The target was a NUDIX domain-containing protein from the Bacteroidota/Chlorobiota group, and the sequence used may represent only one domain of it.

Target sequence: MKKLIDVYPYRVDGKNVEFLILKRSSKKIYAHQWRMVGGKVQENEQYWKAALRELKEEISISPIKFWTVPSLNNFYEHSSDSIHHIPAFAAQMDSNDDNISLDDEHSGYYWVKADQINEYIHWPEQRRLIKMIDDILTNQQILPEWIIDIK

The starting design was a helical minibinder of 90 residues: NLTEEELKREFEELVRAMRANGVDPKLIRRIEETFYRALKTGSMEVAYEALDLLDEAVREHPGNKRLVAAIYEFQARALKFFIRRAWNNQ

A model of the two together, with the target as the first chain:
Amino acid sequence: MKKLIDVYPYRVDGKNVEFLILKRSSKKIYAHQWRMVGGKVQENEQYWKAALRELKEEISISPIKFWTVPSLNNFYEHSSDSIHHIPAFAAQMDSNDDNISLDDEHSGYYWVKADQINEYIHWPEQRRLIKMIDDILTNQQILPEWIIDIK
Amino acid sequence: NLTEEELKREFEELVRAMRANGVDPKLIRRIEETFYRALKTGSMEVAYEALDLLDEAVREHPGNKRLVAAIYEFQARALKFFIRRAWNNQ
């Protein structure tokens, strides 16, 4: 059973919250689809460490705040007859750091507000989690127990 | 959900924006030819080729935020149209 993670990078500028979405390269499955950061957990790797590693690999910048989202991305994959329970992590990026450099699996990136997400993200669970994160941020309700110390 | 006619109008607006922003005329011609072939054939493979060519326009002008946004917005709407059409043609 493979272990997966998703990361939801966001930035805050005053009261504006924007989420980073990545466009998959044309040479990959789901070509031209927009998605969040994500990938496989390696052998002997903790989920949250895999999330930080995938974030760095895919966009080349590190977050200033990192926390676990209190929900999972769940889906059934019929081609492998697998049920996936994918932990979600939220990563606050420095709004002044626009040095994003993509890996070869992605051809573009874009910053969007939560109310734009349905135009870009095809995956219902990622839409739901983005709206959940936006609500938590808007209400300033990140519980201390969710925060991951990345110093 | 866009109709085919609405998508064509949005595409023609995008072509005008690409020309106004200095996208290579040869690339624009390839985009036009491929996009209309995708509409004519209903082929997802050709639709993906048209989207690939739009990515090339982004790579030509990555610092032009307005153009990049217009291209990405069009790509997202066009892909939804092509997916729906491919399903309806089964």

The site on the target spanned strand residues including Lys23, His32, Gln33, Trp34 and Tyr110, the loop residues Ser26 and Ala31, and a helical stretch bearing Glu119 and Tyr120. It offered aromatic surfaces alongside charges of both signs, and the binder approached it with its third and fourth helices. All structures and binding effects described here came from computation rather than measurement. Each round mutated the baseline, meaning the best design up to that point, and was judged against it.

In the first round, the W87E variant seemed, by prediction, to bind more strongly than the starting design. Position 87, late in the binder's fourth helix, made no steady target contact as either tryptophan or glutamate. Elsewhere, binder Tyr48 settled against target Ala31, while binder Lys80 lost its salt bridge to target Glu119. These shifts did not clearly explain the gain. The variant became the baseline.

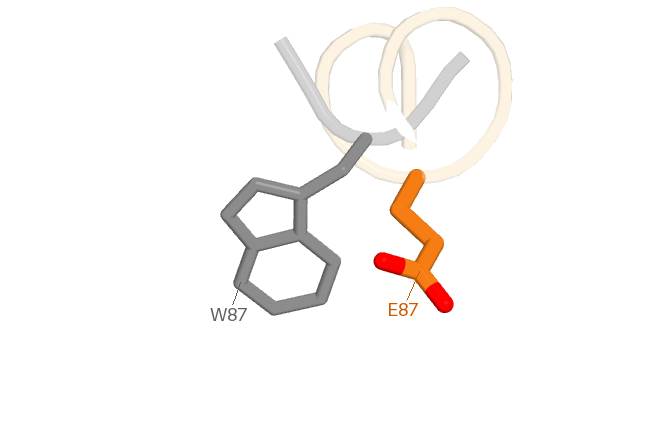
W87E, with no target residue near enough to draw; in close-ups the old side chain is gray, the new one orange and target residues blue. These views use one predicted model apiece and draw its polar contacts as dashes; some don't hold up in repeat predictions, and the text doesn't count them.

Grafting L51I+D55E onto the baseline greatly loosened its predicted grip. In the binder's third helix, Leu51 had rested against target His32 and Asp55 had formed a salt bridge with target Lys23. The variant could not be placed reliably on the target. Isoleucine branches closer to the backbone than leucine, and glutamate reaches farther than aspartate, so either might have upset a close fit. Neither was kept.

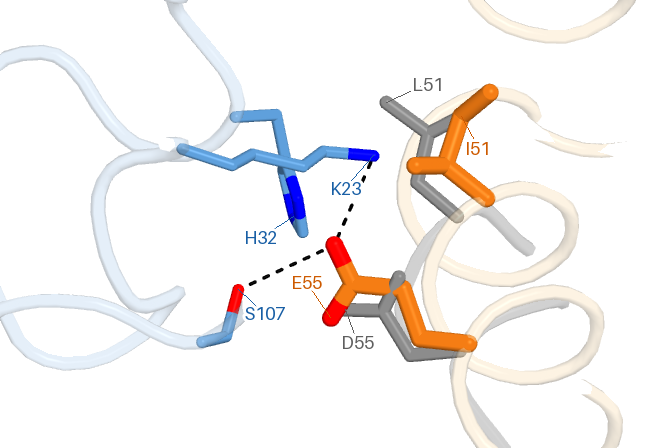
L51I+D55E beside target Lys23, His32 and Ser107.

Under K8R, the modelled interaction was essentially unaffected. The mutation exchanged one positive side chain for another in the binder's first helix, and neither made lasting contact with the target. The baseline stood.

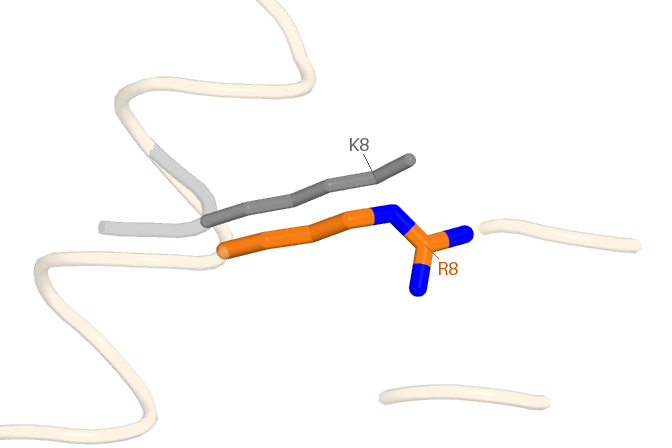
K8R, with no target residue close enough to be shown.

On the next prediction, L79K made binding weaker. Leu79, in the binder's fourth helix, had lain against target His32 and Gln33, whereas the lysine variant had no dependable binding position. A charged amine is costly to shield from water and probably made a poor substitute for a compact nonpolar group. Leucine stayed.

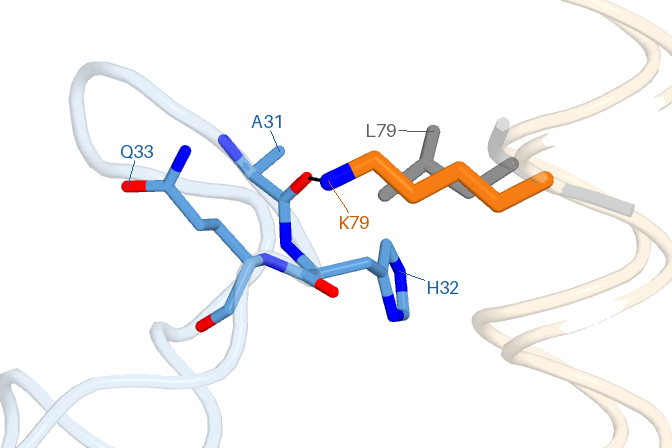
L79K near target Ala31, His32 and Gln33.

The computed effect of Y48F+D55E was to lower affinity. Tyr48, in the binder's third helix, had leaned on target Ala31, but phenylalanine, lacking the hydroxyl, only grazed Ala31 and His32. Binder Glu55 preserved the salt bridge to target Lys23. Binder Glu73 gained contact with target Tyr110 and binder Gln75 hydrogen-bonded to Lys23, while binder Asp52 lost its bond to target Ser26. Retaining the charge pair was thus insufficient, although the loss could not be assigned to either mutation. Both were discarded.

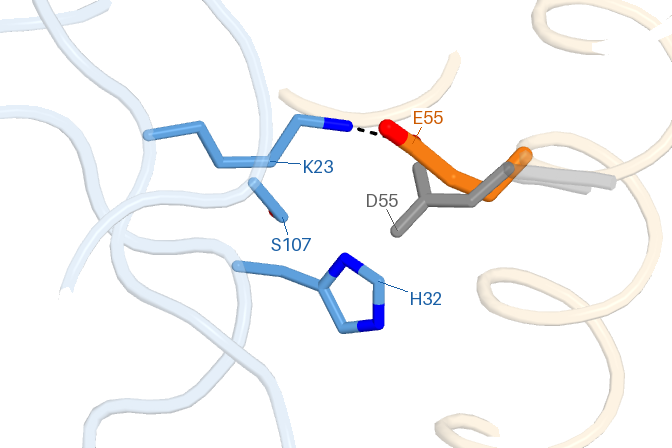
The D55E mutation with target Lys23, His32 and Ser107.

The Y72H variant appeared in the calculation to bind less strongly than the baseline. Tyr72, in the binder's fourth helix, had fitted against target Lys23, Trp34 and Tyr110. With histidine there, the arrangement of the complex became uncertain. The smaller, more polar ring probably could not cover the same aromatic surface, and tyrosine was retained.

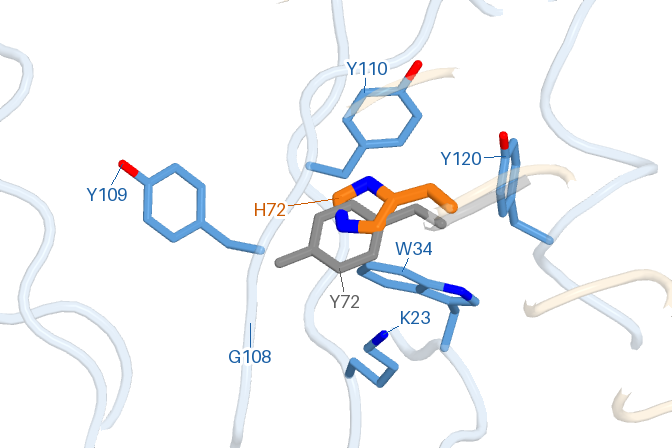
Y72H among target residues including Lys23, Trp34, Tyr110 and Tyr120.

Introducing D52L+A76F sharply weakened the modelled hold on the target. Asp52, in the binder's third helix, had hydrogen-bonded to target Ser26 and His32, and Ala76, in the fourth, had sat against target Tyr120. No trustworthy placement emerged for the variant. Leucine's side chain cannot form hydrogen bonds, and phenylalanine may have crowded a space suited to a methyl group, but the two effects were not separable. The pair was dropped.

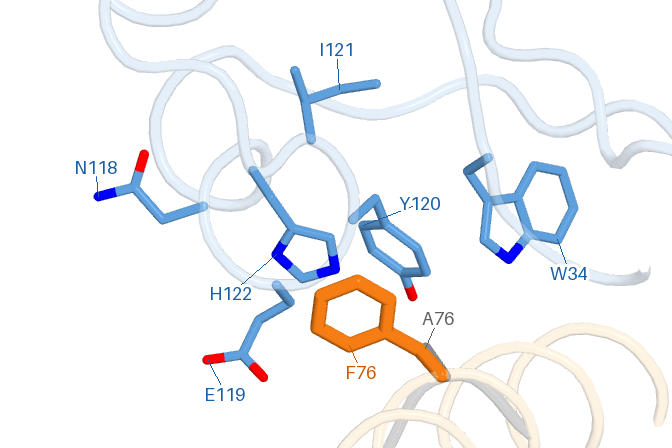
A76F, with the variant laid onto the earlier design's pose, near target Trp34, Glu119, Tyr120 and His122.

With Q75N, the interaction was predicted to be disfavoured. Gln75, in the binder's fourth helix, had only brushed target Lys23 and His32, and the shorter asparagine brushed Lys23 alone. Binder Asp55 took up packing against Lys23 as binder Tyr72 gave it up, and binder Val68 replaced Ala69 against target Tyr110. Glutamine's longer reach and greater preference for helices may both have mattered. It remained in place.

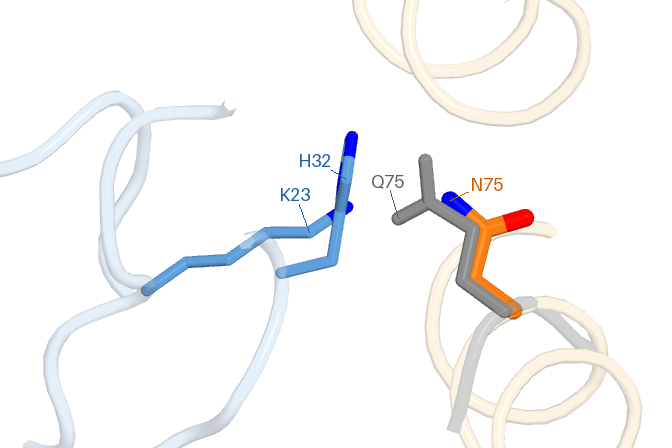
Q75N next to target Lys23 and His32.

According to the model, D52H made binding much weaker. The variant lacked a reliable position on the target, where binder Asp52 had bonded to target Ser26 and His32. Histidine can also form hydrogen bonds, but it is bulkier and carries no negative charge. Together with the earlier leucine variant, this suggested a need for a small carboxylate, and aspartate was kept.

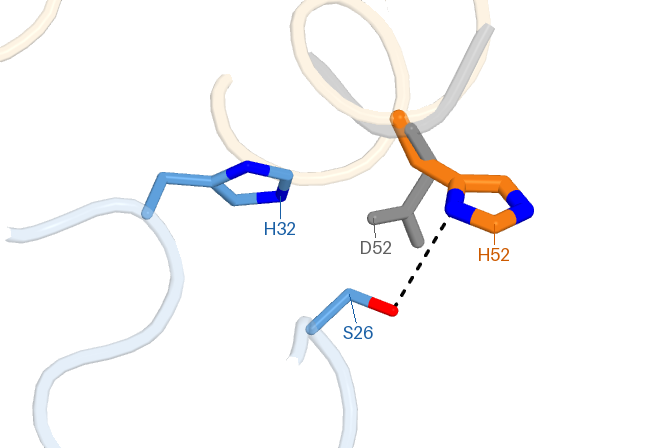
D52H facing target Ser26 and His32.

What E73W did was raise the predicted affinity. Glu73, in the binder's fourth helix, had made only glancing contact with target Tyr110 and Tyr120, whereas tryptophan lay against target Glu119 and Tyr120. The broad indole plausibly covered more surface, and the exchange also removed a negative charge near Glu119. The gain came despite binder Asp52 losing its bond to target Ser26. This variant became the baseline.

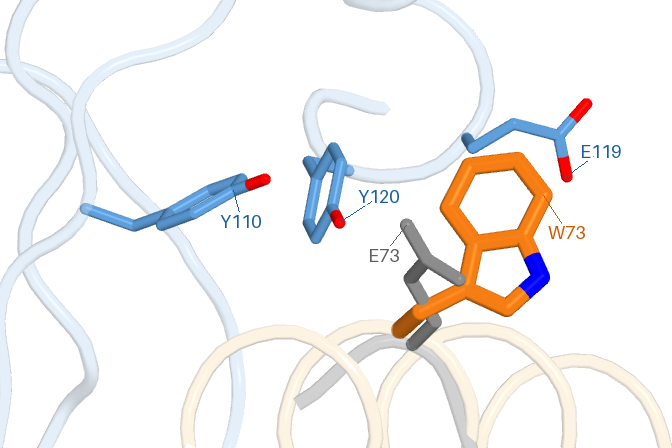
E73W alongside target Tyr110, Glu119 and Tyr120.

The A76V+R77K variant seemed to bind about as strongly as the baseline in the prediction. In the binder's fourth helix, valine met target Tyr120 as Ala76 had done. Arg77 had formed a salt bridge with target Glu119, but lysine made no steady contact, while binder Asp52 regained its bond to target Ser26. The changes may have been individually mild or may have offset one another. Neither was adopted.

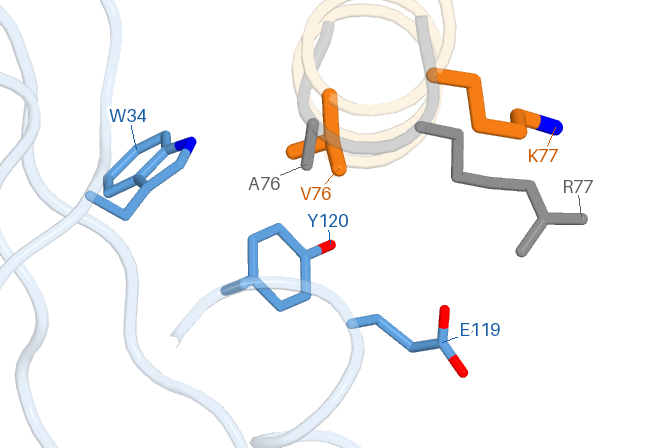
A76V+R77K near target Trp34, Glu119 and Tyr120.

Adding A69G+R77K to the baseline improved its computed grip. Ala69, in the binder's fourth helix, had pressed on target Tyr110, and glycine merely skimmed Tyr110 and Tyr120. Binder Lys77 rested against target Glu119 in place of arginine's salt bridge. Removing a methyl group might have let the helix settle differently, but the contacts offered no clear explanation, and neither mutation was tested alone. Both were carried forward.

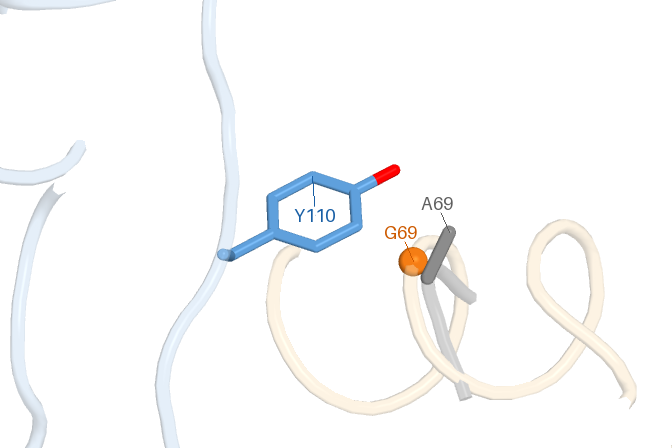
The A69G mutation beside target Tyr110.

Under the reversal W73E, the predicted interaction was disfavoured. Binder Trp73 had covered target Glu119 and Tyr120, but glutamate scarcely reached Tyr120, and binder Lys77 also lost its contact with Glu119. This agreed with the earlier exchange in the opposite direction and supported a preference for the large, uncharged ring. Tryptophan stayed.

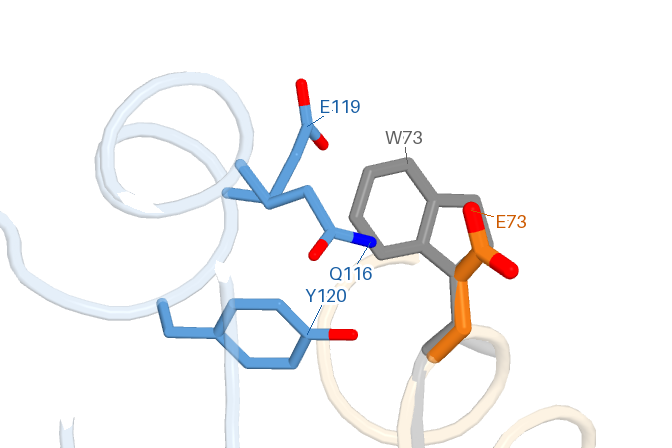
W73E with target Gln116, Glu119 and Tyr120.

By calculation, L51F+Q75N made binding weaker. Phenylalanine at binder position 51 met target His32 just as leucine had, while asparagine at 75 again gave up glutamine's light touch on His32 and only grazed target Lys23. Since Q75N had been unfavourable alone, it might have accounted for the loss, leaving the effect of phenylalanine unresolved. The baseline was unchanged.

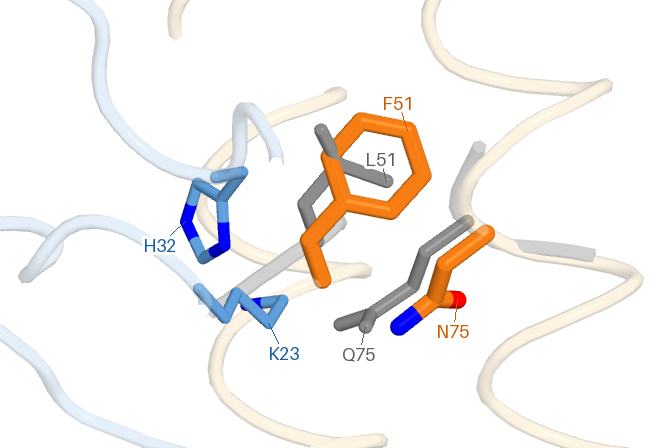
L51F+Q75N near target Lys23 and His32.

The modelled effect of E10K was to raise affinity. Position 10, in the binder's first helix, had no steady target contact before or after the charge reversal. Binder Lys77 exchanged its packing on target Glu119 for a salt bridge, but binder Trp73 lost its contacts with Glu119 and Tyr120, and binder Lys65 came near the like charge of target Arg11. These mixed changes left the gain unexplained. The mutation was kept.

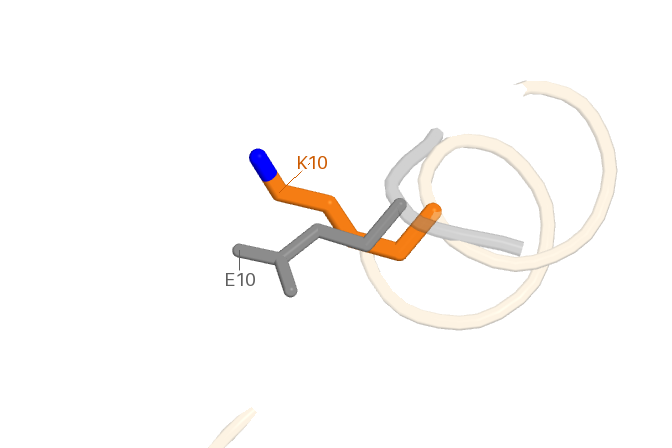
E10K, with no target residue within drawing distance.

The best design overall therefore carried E10K+A69G+E73W+R77K+W87E. It was predicted to bind far better than the starting design, with a confidently modelled interface.

Final sequence: NLTEEELKRKFEELVRAMRANGVDPKLIRRIEETFYRALKTGSMEVAYEALDLLDEAVREHPGNKRLVGAIYWFQAKALKFFIRRAENNQ

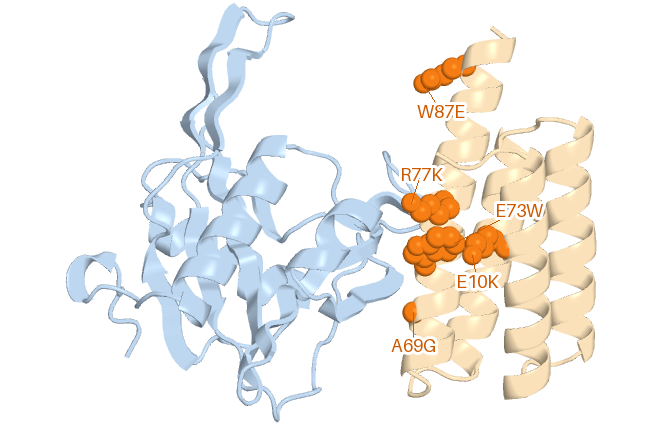
The final complex, with the target pale blue, the binder pale orange and side chains that differ from the start as orange spheres.

For this target, the predictions favoured a binder that surrounded His32 with Tyr48, the nonpolar Leu51 and Leu79, and a hydrogen-bonding aspartate at 52. They favoured tyrosine at binder position 72 against target Lys23, Trp34 and Tyr110, and a small side chain at 76 against target Tyr120. Complementary charges completed the interface, with binder Asp55 paired to target Lys23 and binder Lys77 to target Glu119. Tryptophan was preferred to glutamate at binder position 73, although its contacts did not persist in the final model. Glycine at 69 helped only as part of a pair, and Lys10 and Glu87 were favoured without steadily touching the target.

The clearest substitutions to avoid, on these predictions, were histidine at binder positions 52 or 72, lysine at 79 and asparagine at 75. Isoleucine at 51, leucine at 52, glutamate at 55 and phenylalanine at 48, 51 or 76 appeared only in unfavourable pairs, so the evidence against each was less direct.